Mutations at an antibody interface with a Bacillales protein

The target was a beta-lactamase-related domain-containing protein from Bacillales.

Target sequence: MATCSTWMYKGISPSVFRALQQVGRRQGFAIPNTASGKFTISVVSMNVGFQYAWDTNAQTLLLQCDNKPMLLGCGTIKSFADKIIAESGGKPG

Starting antibody Fv, numbered sequentially along each of VH and VL: VH: QVQLVQSGAEVKKPGASVKVSCKASGYISLLFVYNWMRQAPGQGLEWMGWIIPHFGLPKYADKFQGRVTFTLDTSISTAYMELSRLRSDDTAVYYCARLPDQGFPEDYWGQGTLVTVSS VL: DVVMTQSPLSLPVTLGQPASISCRSSQSLVNSSGNTMLHWYLQKPGQSPQLLIYKASNRYSGVPDRFSGSGSGTDFTLKISRVEAEDVGVYYCMQNVTTTFTFGQGTKLEIK

Computed backbone of the complex, before any changes:
Amino acid sequence: MATCSTWMYKGISPSVFRALQQVGRRQGFAIPNTASGKFTISVVSMNVGFQYAWDTNAQTLLLQCDNKPMLLGCGTIKSFADKIIAESGGKPG
Amino acid sequence: QVQLVQSGAEVKKPGASVKVSCKASGYISLLFVYNWMRQAPGQGLEWMGWIIPHFGLPKYADKFQGRVTFTLDTSISTAYMELSRLRSDDTAVYYCARLPDQGFPEDYWGQGTLVTVSS
Amino acid sequence: DVVMTQSPLSLPVTLGQPASISCRSSQSLVNSSGNTMLHWYLQKPGQSPQLLIYKASNRYSGVPDRFSGSGSGTDFTLKISRVEAEDVGVYYCMQNVTTTFTFGQGTKLEIK
């Protein structure tokens, strides 16, 4: 039901996507090695669920938070996603 | 390796407030969480709450709700715990720590800060 | 809040003998991902607490293999196969299965 908007990221080459997976592992979560899928971030027993779709030709990544605790707003979650993408070499849309 | 260094011992009178700092150095992940605990003399550990720097989101144990405030200065990687309306039974060693989480098996504790509340 | 109950609260042990500490929770410590969010700490005299076991049974880095953790759901045990002088201190269990964390009362281990 009420989840966040879908966010688009640019410049997601195969090397950037691999870097994103590495950054995720350092933050304690695993992004599947697939063009689309789901993953969950857990911190202090709060779960934030995501689904994604990566267009390798356009080098764009669509990301949507589909599950979140009431305590976390979508803007806060987007700020986290933006930082993870930037650390990996991608760009916010 | 993360190190947590806390501010020095404090002596306070009943009714006053105290603010303890906790500076983190070394690698700080985006999901780093500061936990605050205290330990009265001869007593067990008591969790006071946590704050997540990236989210600016605090959680307080019910016992301390309304008297404790966690704040951050992210520019110097420092968390603060302020406890107001102090009573003699607030005399304790106060700790900041990172505790293990589902995806983070890491554990780091500050050295502790003795706060003495006496008339 | 999840109540954590340790027993015994005082544990005198002869050097070289085994020791066992129990921790019981008022509700299951298994989270939605299937992880058991129960941890064991040792606080040696005059020191900050140090992690021994995380997620019920995983030894933290640098912890001797004479320490082991077991249990599931609501009943947990920390075992020391052969107590050494350096094991003296207060042992705590701690849960973080929810956003509100709690410690057990502590078990003081002493050499008799």

All structures and effects on binding were computational predictions of the interface, and none was measured.

In trial 1, the predicted effect of VL S33N on binding was neutral. VL Ser33, in CDR-L1, had no stable contact, whereas the longer asparagine formed a hydrogen bond to target Ser42. The new bond may only have repaid the cost of taking both groups out of water. The starting design remained the parent sequence.

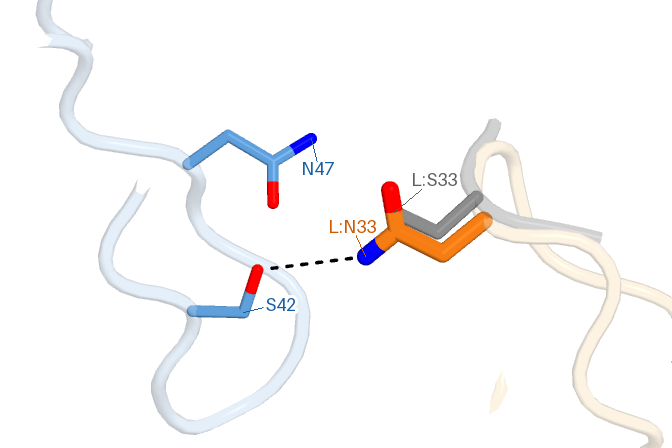
VL S33N is shown with the old side chain in gray, the new one in orange, and target Ser42 and Asn47 in blue. In every panel, a dashed line is a polar contact in that particular model; a bond that most other predictions lack is treated as absent in the text.

Carrying VH L30K, VL N96Y and VL T98L in trial 2, the binder was predicted to be severely impaired relative to the parent sequence. VH Leu30, in CDR-H1, had rested against target Gln27, Phe80, Lys83 and Ile84. In CDR-L3, the backbone of VL Asn96 had bonded to target Ser45, while VL Thr98 only grazed the surface. The mutant could not be placed reliably, so a penalty for putting lysine near target Lys83 remained conjecture.

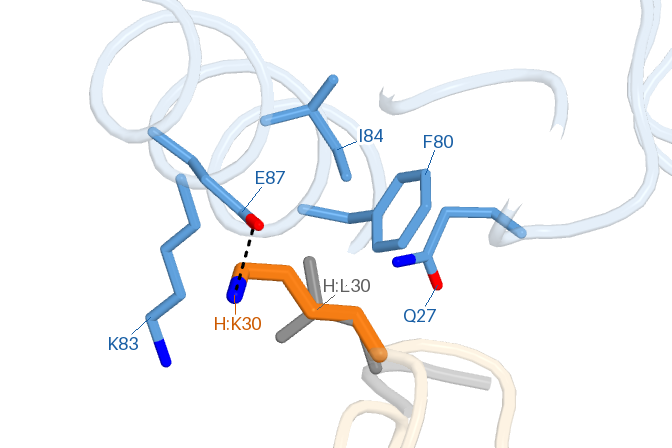
VH L30K is shown with target Gln27, Phe80, Lys83, Ile84 and Glu87.

Trial 3 combined VH L31Y, VL S32I and VL V97A, and predicted affinity was compromised. At VH position 31, tyrosine kept the contact with target Phe80 and reached Phe29, Ile41 and Val43, but the backbone hydrogen bond to Gln27 disappeared. VL Ile32 lacked the hydroxyl for bonding to target Asn47, while VL Ala97 preserved the backbone bond to target Ser45. The added packing apparently could not offset the losses.

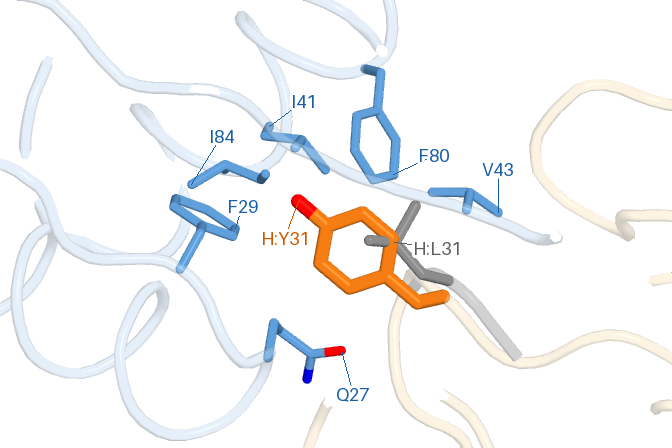
VH L31Y is shown with target Gln27, Phe29, Ile41, Val43 and Phe80.

With VL N96L, in trial 4, the target was expected to be held equally tightly. Leucine retained the hydrogen bond to target Ser45, which came from the binder's backbone and so did not require the asparagine amide. Elsewhere, VH Leu57 lost touch with target Leu71 at no evident cost.

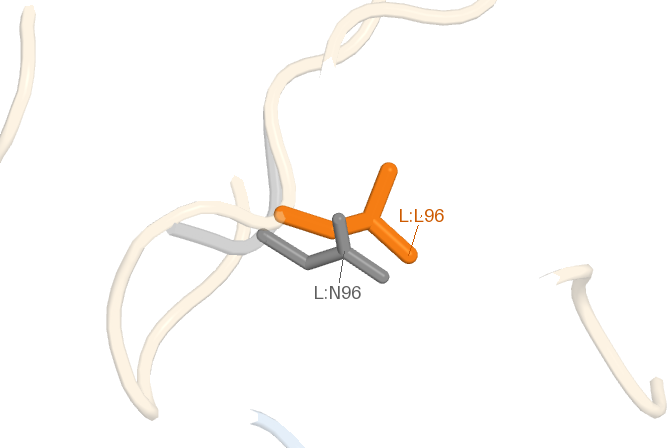
VL N96L is shown with no target residue near enough to draw.

Computed affinity following VH F55N, VH D101T and VL T99S, in trial 5, turned out far lower. VH Phe55, in CDR-H2, had covered target Leu72, Thr76 and Phe80. VH Asp101, in CDR-H3, had touched target Val43 and bonded to the Val44 backbone, and VL Thr99 had met target Met46. No dependable arrangement emerged for the mutant. Asparagine seemed a poor match for a largely nonpolar patch, but its share of the loss could not be separated.

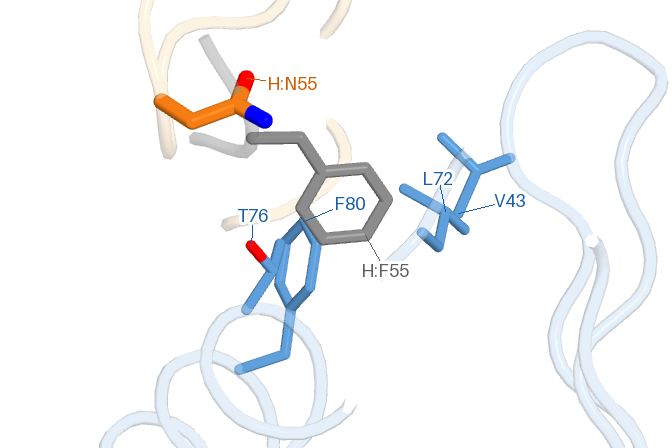
VH F55N is shown with target Val43, Leu72, Thr76 and Phe80.

In trial 6, the modelled effect of VH F55T, VL V97Q and VL T99V was strongly detrimental. The small VH Thr55 still met target Thr76 and Phe80 but fell short of Leu72. VL Gln97 lost the backbone bond to target Ser45, whereas VL Val99 stayed against target Met46. VH Ile52 also parted from target Val43. New contacts from VH Leu31 to target Ile41 and from VH His54 to target Ser79 did not compensate.

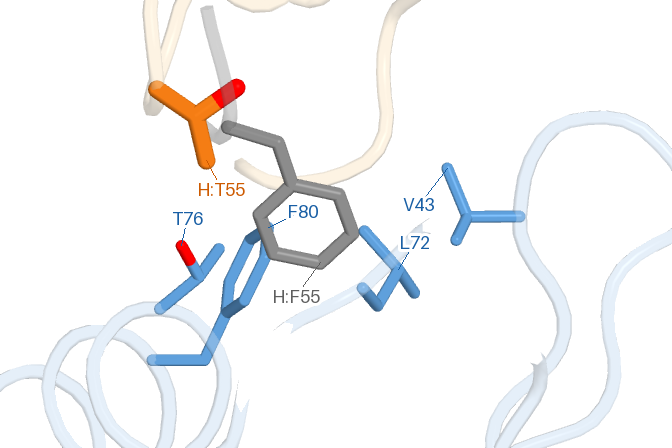
VH F55T is shown with target Val43, Leu72, Thr76 and Phe80.

Carrying VH L31V alone, the binder of trial 7 was impaired in predicted binding. Valine touched target Gln27, Val43 and Phe80 but, like tyrosine before it, lacked the backbone bond to Gln27. Leucine's shape may have seated CDR-H1 better than either a beta-branched or an aromatic side chain.

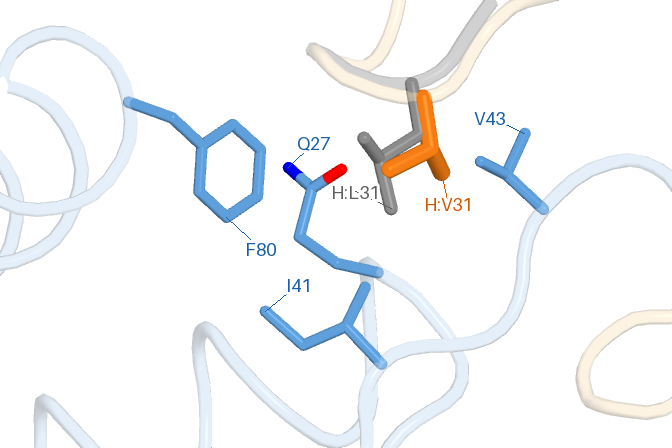
VH L31V is shown with target Gln27, Ile41, Val43 and Phe80.

For VH L30N, VH L57V and VL F101L in trial 8, computed affinity was classed as compromised. VH Asn30 kept its hold on target Gln27 but exchanged packing against Phe80, Lys83 and Ile84 for a hydrogen bond to Glu87. VH Val57 no longer reached target Met46, and VL Leu101 lost the contact that the ring had made with target Val44. Each mutation gave up nonpolar contact, a plausible source of the decline.

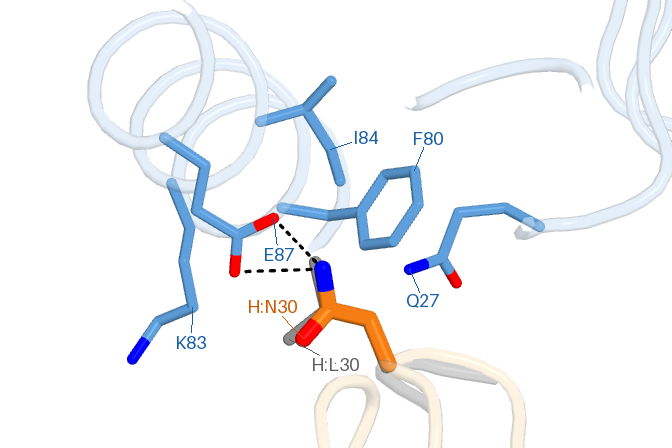
VH L30N is shown with target Gln27, Phe80, Lys83, Ile84 and Glu87.

With VH Q102E, VH G103A and VL S33N, in trial 9, the target was predicted to be held more tightly. In CDR-H3, VH Glu102 lay against target Ser42 as glutamine had, and the methyl group of VH Ala103 settled onto target Gly28, which glycine had only brushed. VL Asn33 bonded to target Asn47. Alanine may have filled a small gap or stiffened the loop. Since VL S33N alone had been neutral, the CDR-H3 pair probably contributed, though neither member was isolated. All three mutations entered the parent sequence.

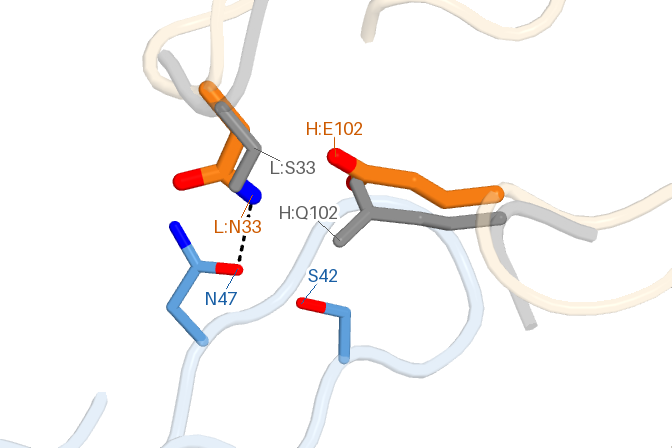
VH Q102E and VL S33N are shown with target Ser42 and Asn47.

Predicted affinity following VH L30N, VH H54E and VH F55L, in trial 10, was essentially unchanged. VH Asn30 left target Phe80 and Ile84 but added a hydrogen bond to Gln27. VH Glu54 stayed against target Phe80 and replaced histidine's hydrogen bonds with a salt bridge to target Lys83. VH Leu55 retained target Thr76 and Phe80 while losing Leu72. Polar gains may have balanced the reduced packing, and the mutations were not kept.

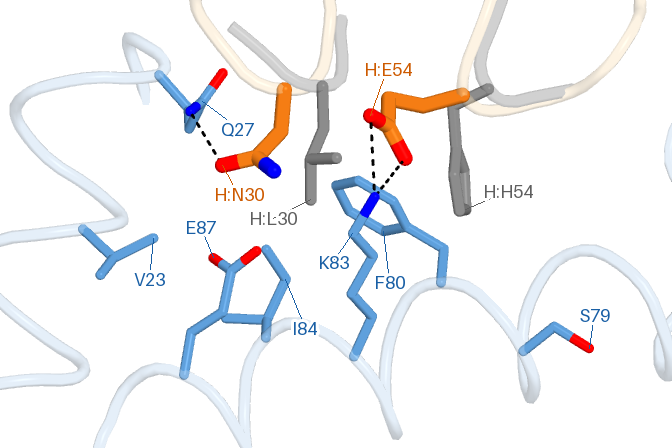
VH L30N and VH H54E are shown with target Gln27, Ser79, Phe80, Lys83 and Ile84.

In trial 11, the computed effect of VH F55V, VH D101N and VH A103I was highly detrimental. VH Val55 touched only target Thr76, leaving Leu72 and Phe80. VH Asn101 lost the bond to the target Val44 backbone, perhaps because an amide accepts hydrogen bonds less strongly than a carboxylate. VH Ile103 still met target Gly28, and a new bond from VH Glu102 to target Ser42 did not rescue the combination.

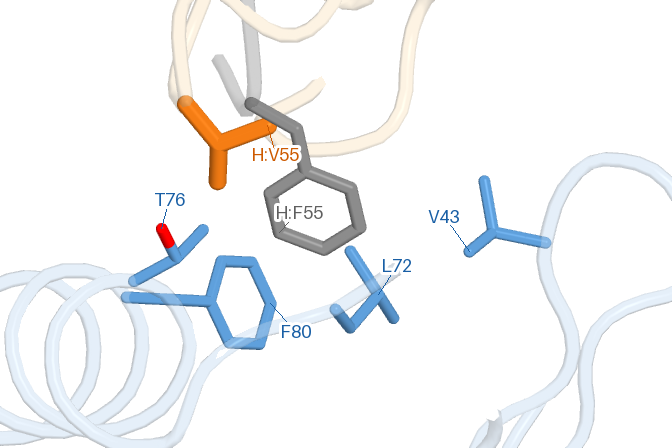
VH F55V is shown with target Val43, Leu72, Thr76 and Phe80.

Carrying VH L57W in trial 12, the binder was predicted to bind less well than the parent sequence. At this CDR-H2 position, tryptophan kept leucine's contact with target Leu72 and added Met46. The contacts did not explain the decline, although the bulky indole may have been awkward to accommodate.

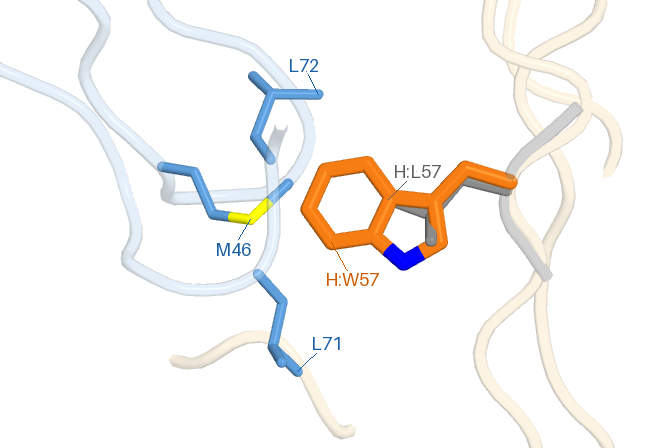
VH L57W is shown with target Met46, Leu71 and Leu72.

For VH F104Q in trial 13, modelled affinity was unaltered. The CDR-H3 phenylalanine had lain across target Gln27 and Gly28, whereas glutamine bonded to the backbone of target Arg26. This part of the surface appeared to accept either ring packing or a polar partner. The parent sequence kept phenylalanine.

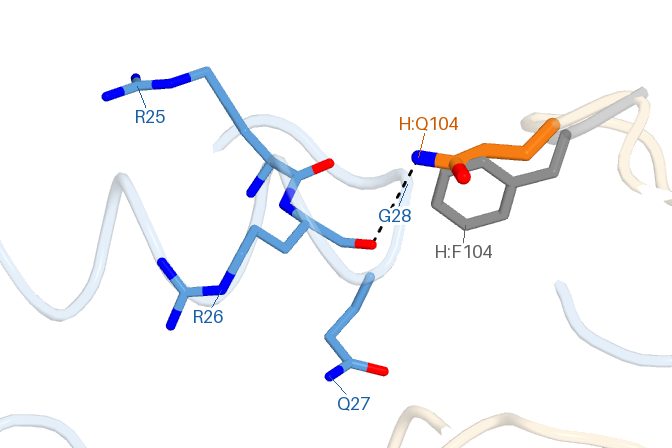
VH F104Q is shown with target Arg25, Arg26, Gln27 and Gly28.

With VH H54W, VL S32K and VL N96D, in trial 14, the target was expected to be held more weakly. VH Trp54 gave up target Lys83, lay against Val48, Ile77 and Phe80, and bonded to the Thr76 backbone. It may have crowded its neighbors, since VH Phe55 lost target Phe80 and VH Leu30 lost target Ile84. VL Lys32 also forfeited the hydrogen bond to target Asn47, another possible cause, while VL Asp96 kept the backbone bond to target Ser45.

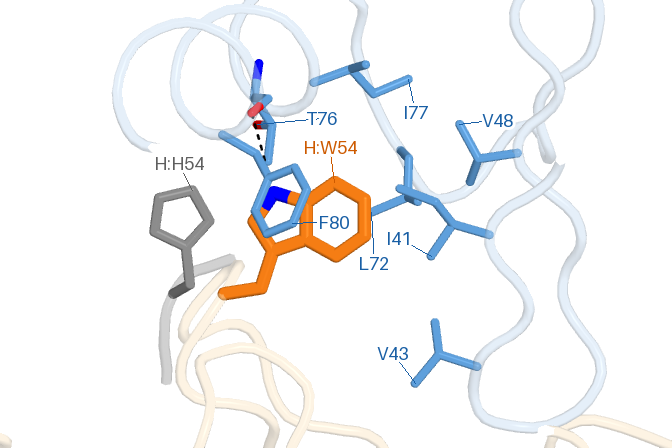
VH H54W is shown with target Val48, Thr76, Ile77 and Phe80 among its neighbors.

Predicted affinity following VH H54F, in trial 15, turned out higher. Histidine had touched target Phe80 and Lys83, with hydrogen bonds to the Phe80 backbone and to Lys83. Phenylalanine surrendered those bonds and rested against target Ser79, Phe80 and Lys83. A nonpolar ring of moderate size probably suited this helical face and cost less to remove from water. The mutation joined the parent sequence.

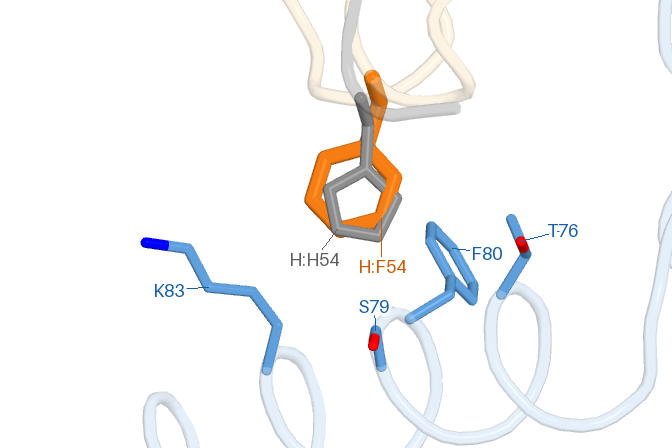
VH H54F is shown with target Thr76, Ser79, Phe80 and Lys83.

In trial 16, the predicted effect of VL T100P was severely detrimental. Neither residue at this CDR-L3 position made a lasting contact with the target. Yet VL Ser32 lost its bond to target Asn47, VL Asn96 its backbone bond to target Ser45, and VL Phe101 its packing against target Val44. Proline restricts the backbone and removes an amide hydrogen, so it probably distorted the loop and displaced nearby contacts.

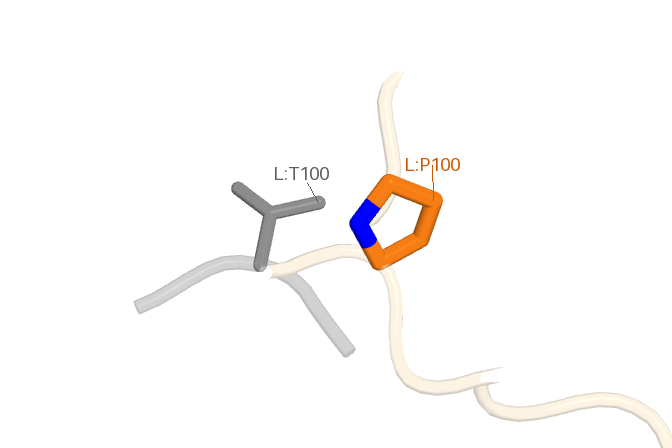
VL T100P is shown with no target residue near enough to draw.

Carrying VH E106D, VL T98Q and VL T100P in trial 17, the binder was greatly impaired in computed binding. None of the new side chains engaged the target steadily, and of the old ones only VL Thr98 had grazed it. VL Phe101 again lost target Val44, while VH Glu102 and VL Asn33 both lost target Ser42. Proline was the likeliest cause, having produced a large decline alone.

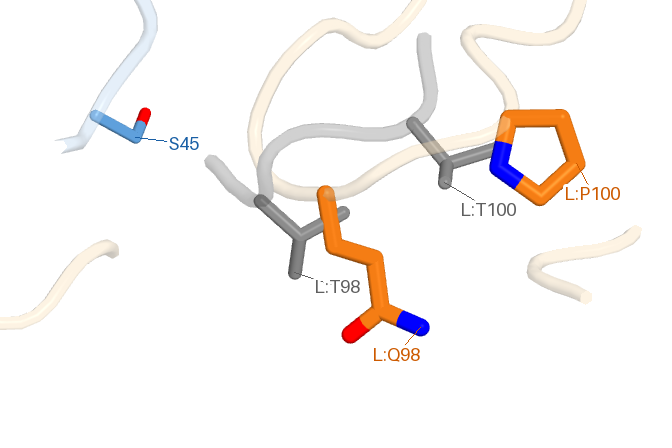
VL T98Q and VL T100P are shown with target Ser45.

The best design overall came from trial 15 and carried VH H54F, VH Q102E, VH G103A and VL S33N. Its predicted binding was far better than that of the starting design, and its interface was modelled with moderate confidence.

Final sequence: VH: QVQLVQSGAEVKKPGASVKVSCKASGYISLLFVYNWMRQAPGQGLEWMGWIIPFFGLPKYADKFQGRVTFTLDTSISTAYMELSRLRSDDTAVYYCARLPDEAFPEDYWGQGTLVTVSS VL: DVVMTQSPLSLPVTLGQPASISCRSSQSLVNSNGNTMLHWYLQKPGQSPQLLIYKASNRYSGVPDRFSGSGSGTDFTLKISRVEAEDVGVYYCMQNVTTTFTFGQGTKLEIK

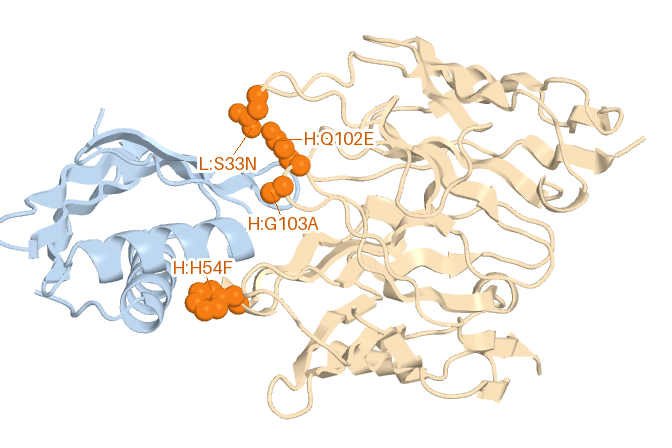
The whole final complex is shown with the target in pale blue, the binder in pale orange, and side chains that differ from the start as orange spheres.

Taken together, the predictions favored nonpolar side chains around target Phe80, supplied by VH Leu30, Leu31, Phe54 and Phe55. Single mutations supported phenylalanine over histidine at VH 54 and leucine over valine at VH 31. Asparagine at VH 30 and leucine at VH 55 were tolerated alongside VH Glu54, whereas every combination with asparagine, threonine or valine at VH 55 fared far worse.

Along target Ser42 to Asn47, the favored design combined packing from VH Val33, Trp50, Ile52 and Leu57 and VL Phe101 with hydrogen bonds from VH Asp101, the small polar VL Ser32 and Asn33, and the backbone of VL 96 and 97. VH Glu102 by target Ser42 and VH Ala103 over target Gly28 were favored as a set with VL Asn33, while VL 96 and VH 104 allowed some change of chemistry. The predictions argued against proline at VL 100, tryptophan at VH 57 and, less directly, tryptophan at VH 54 or larger residues at VL 32. Side chains that fitted the surface and left neighboring contacts intact generally fared better than those that simply reached more of the target.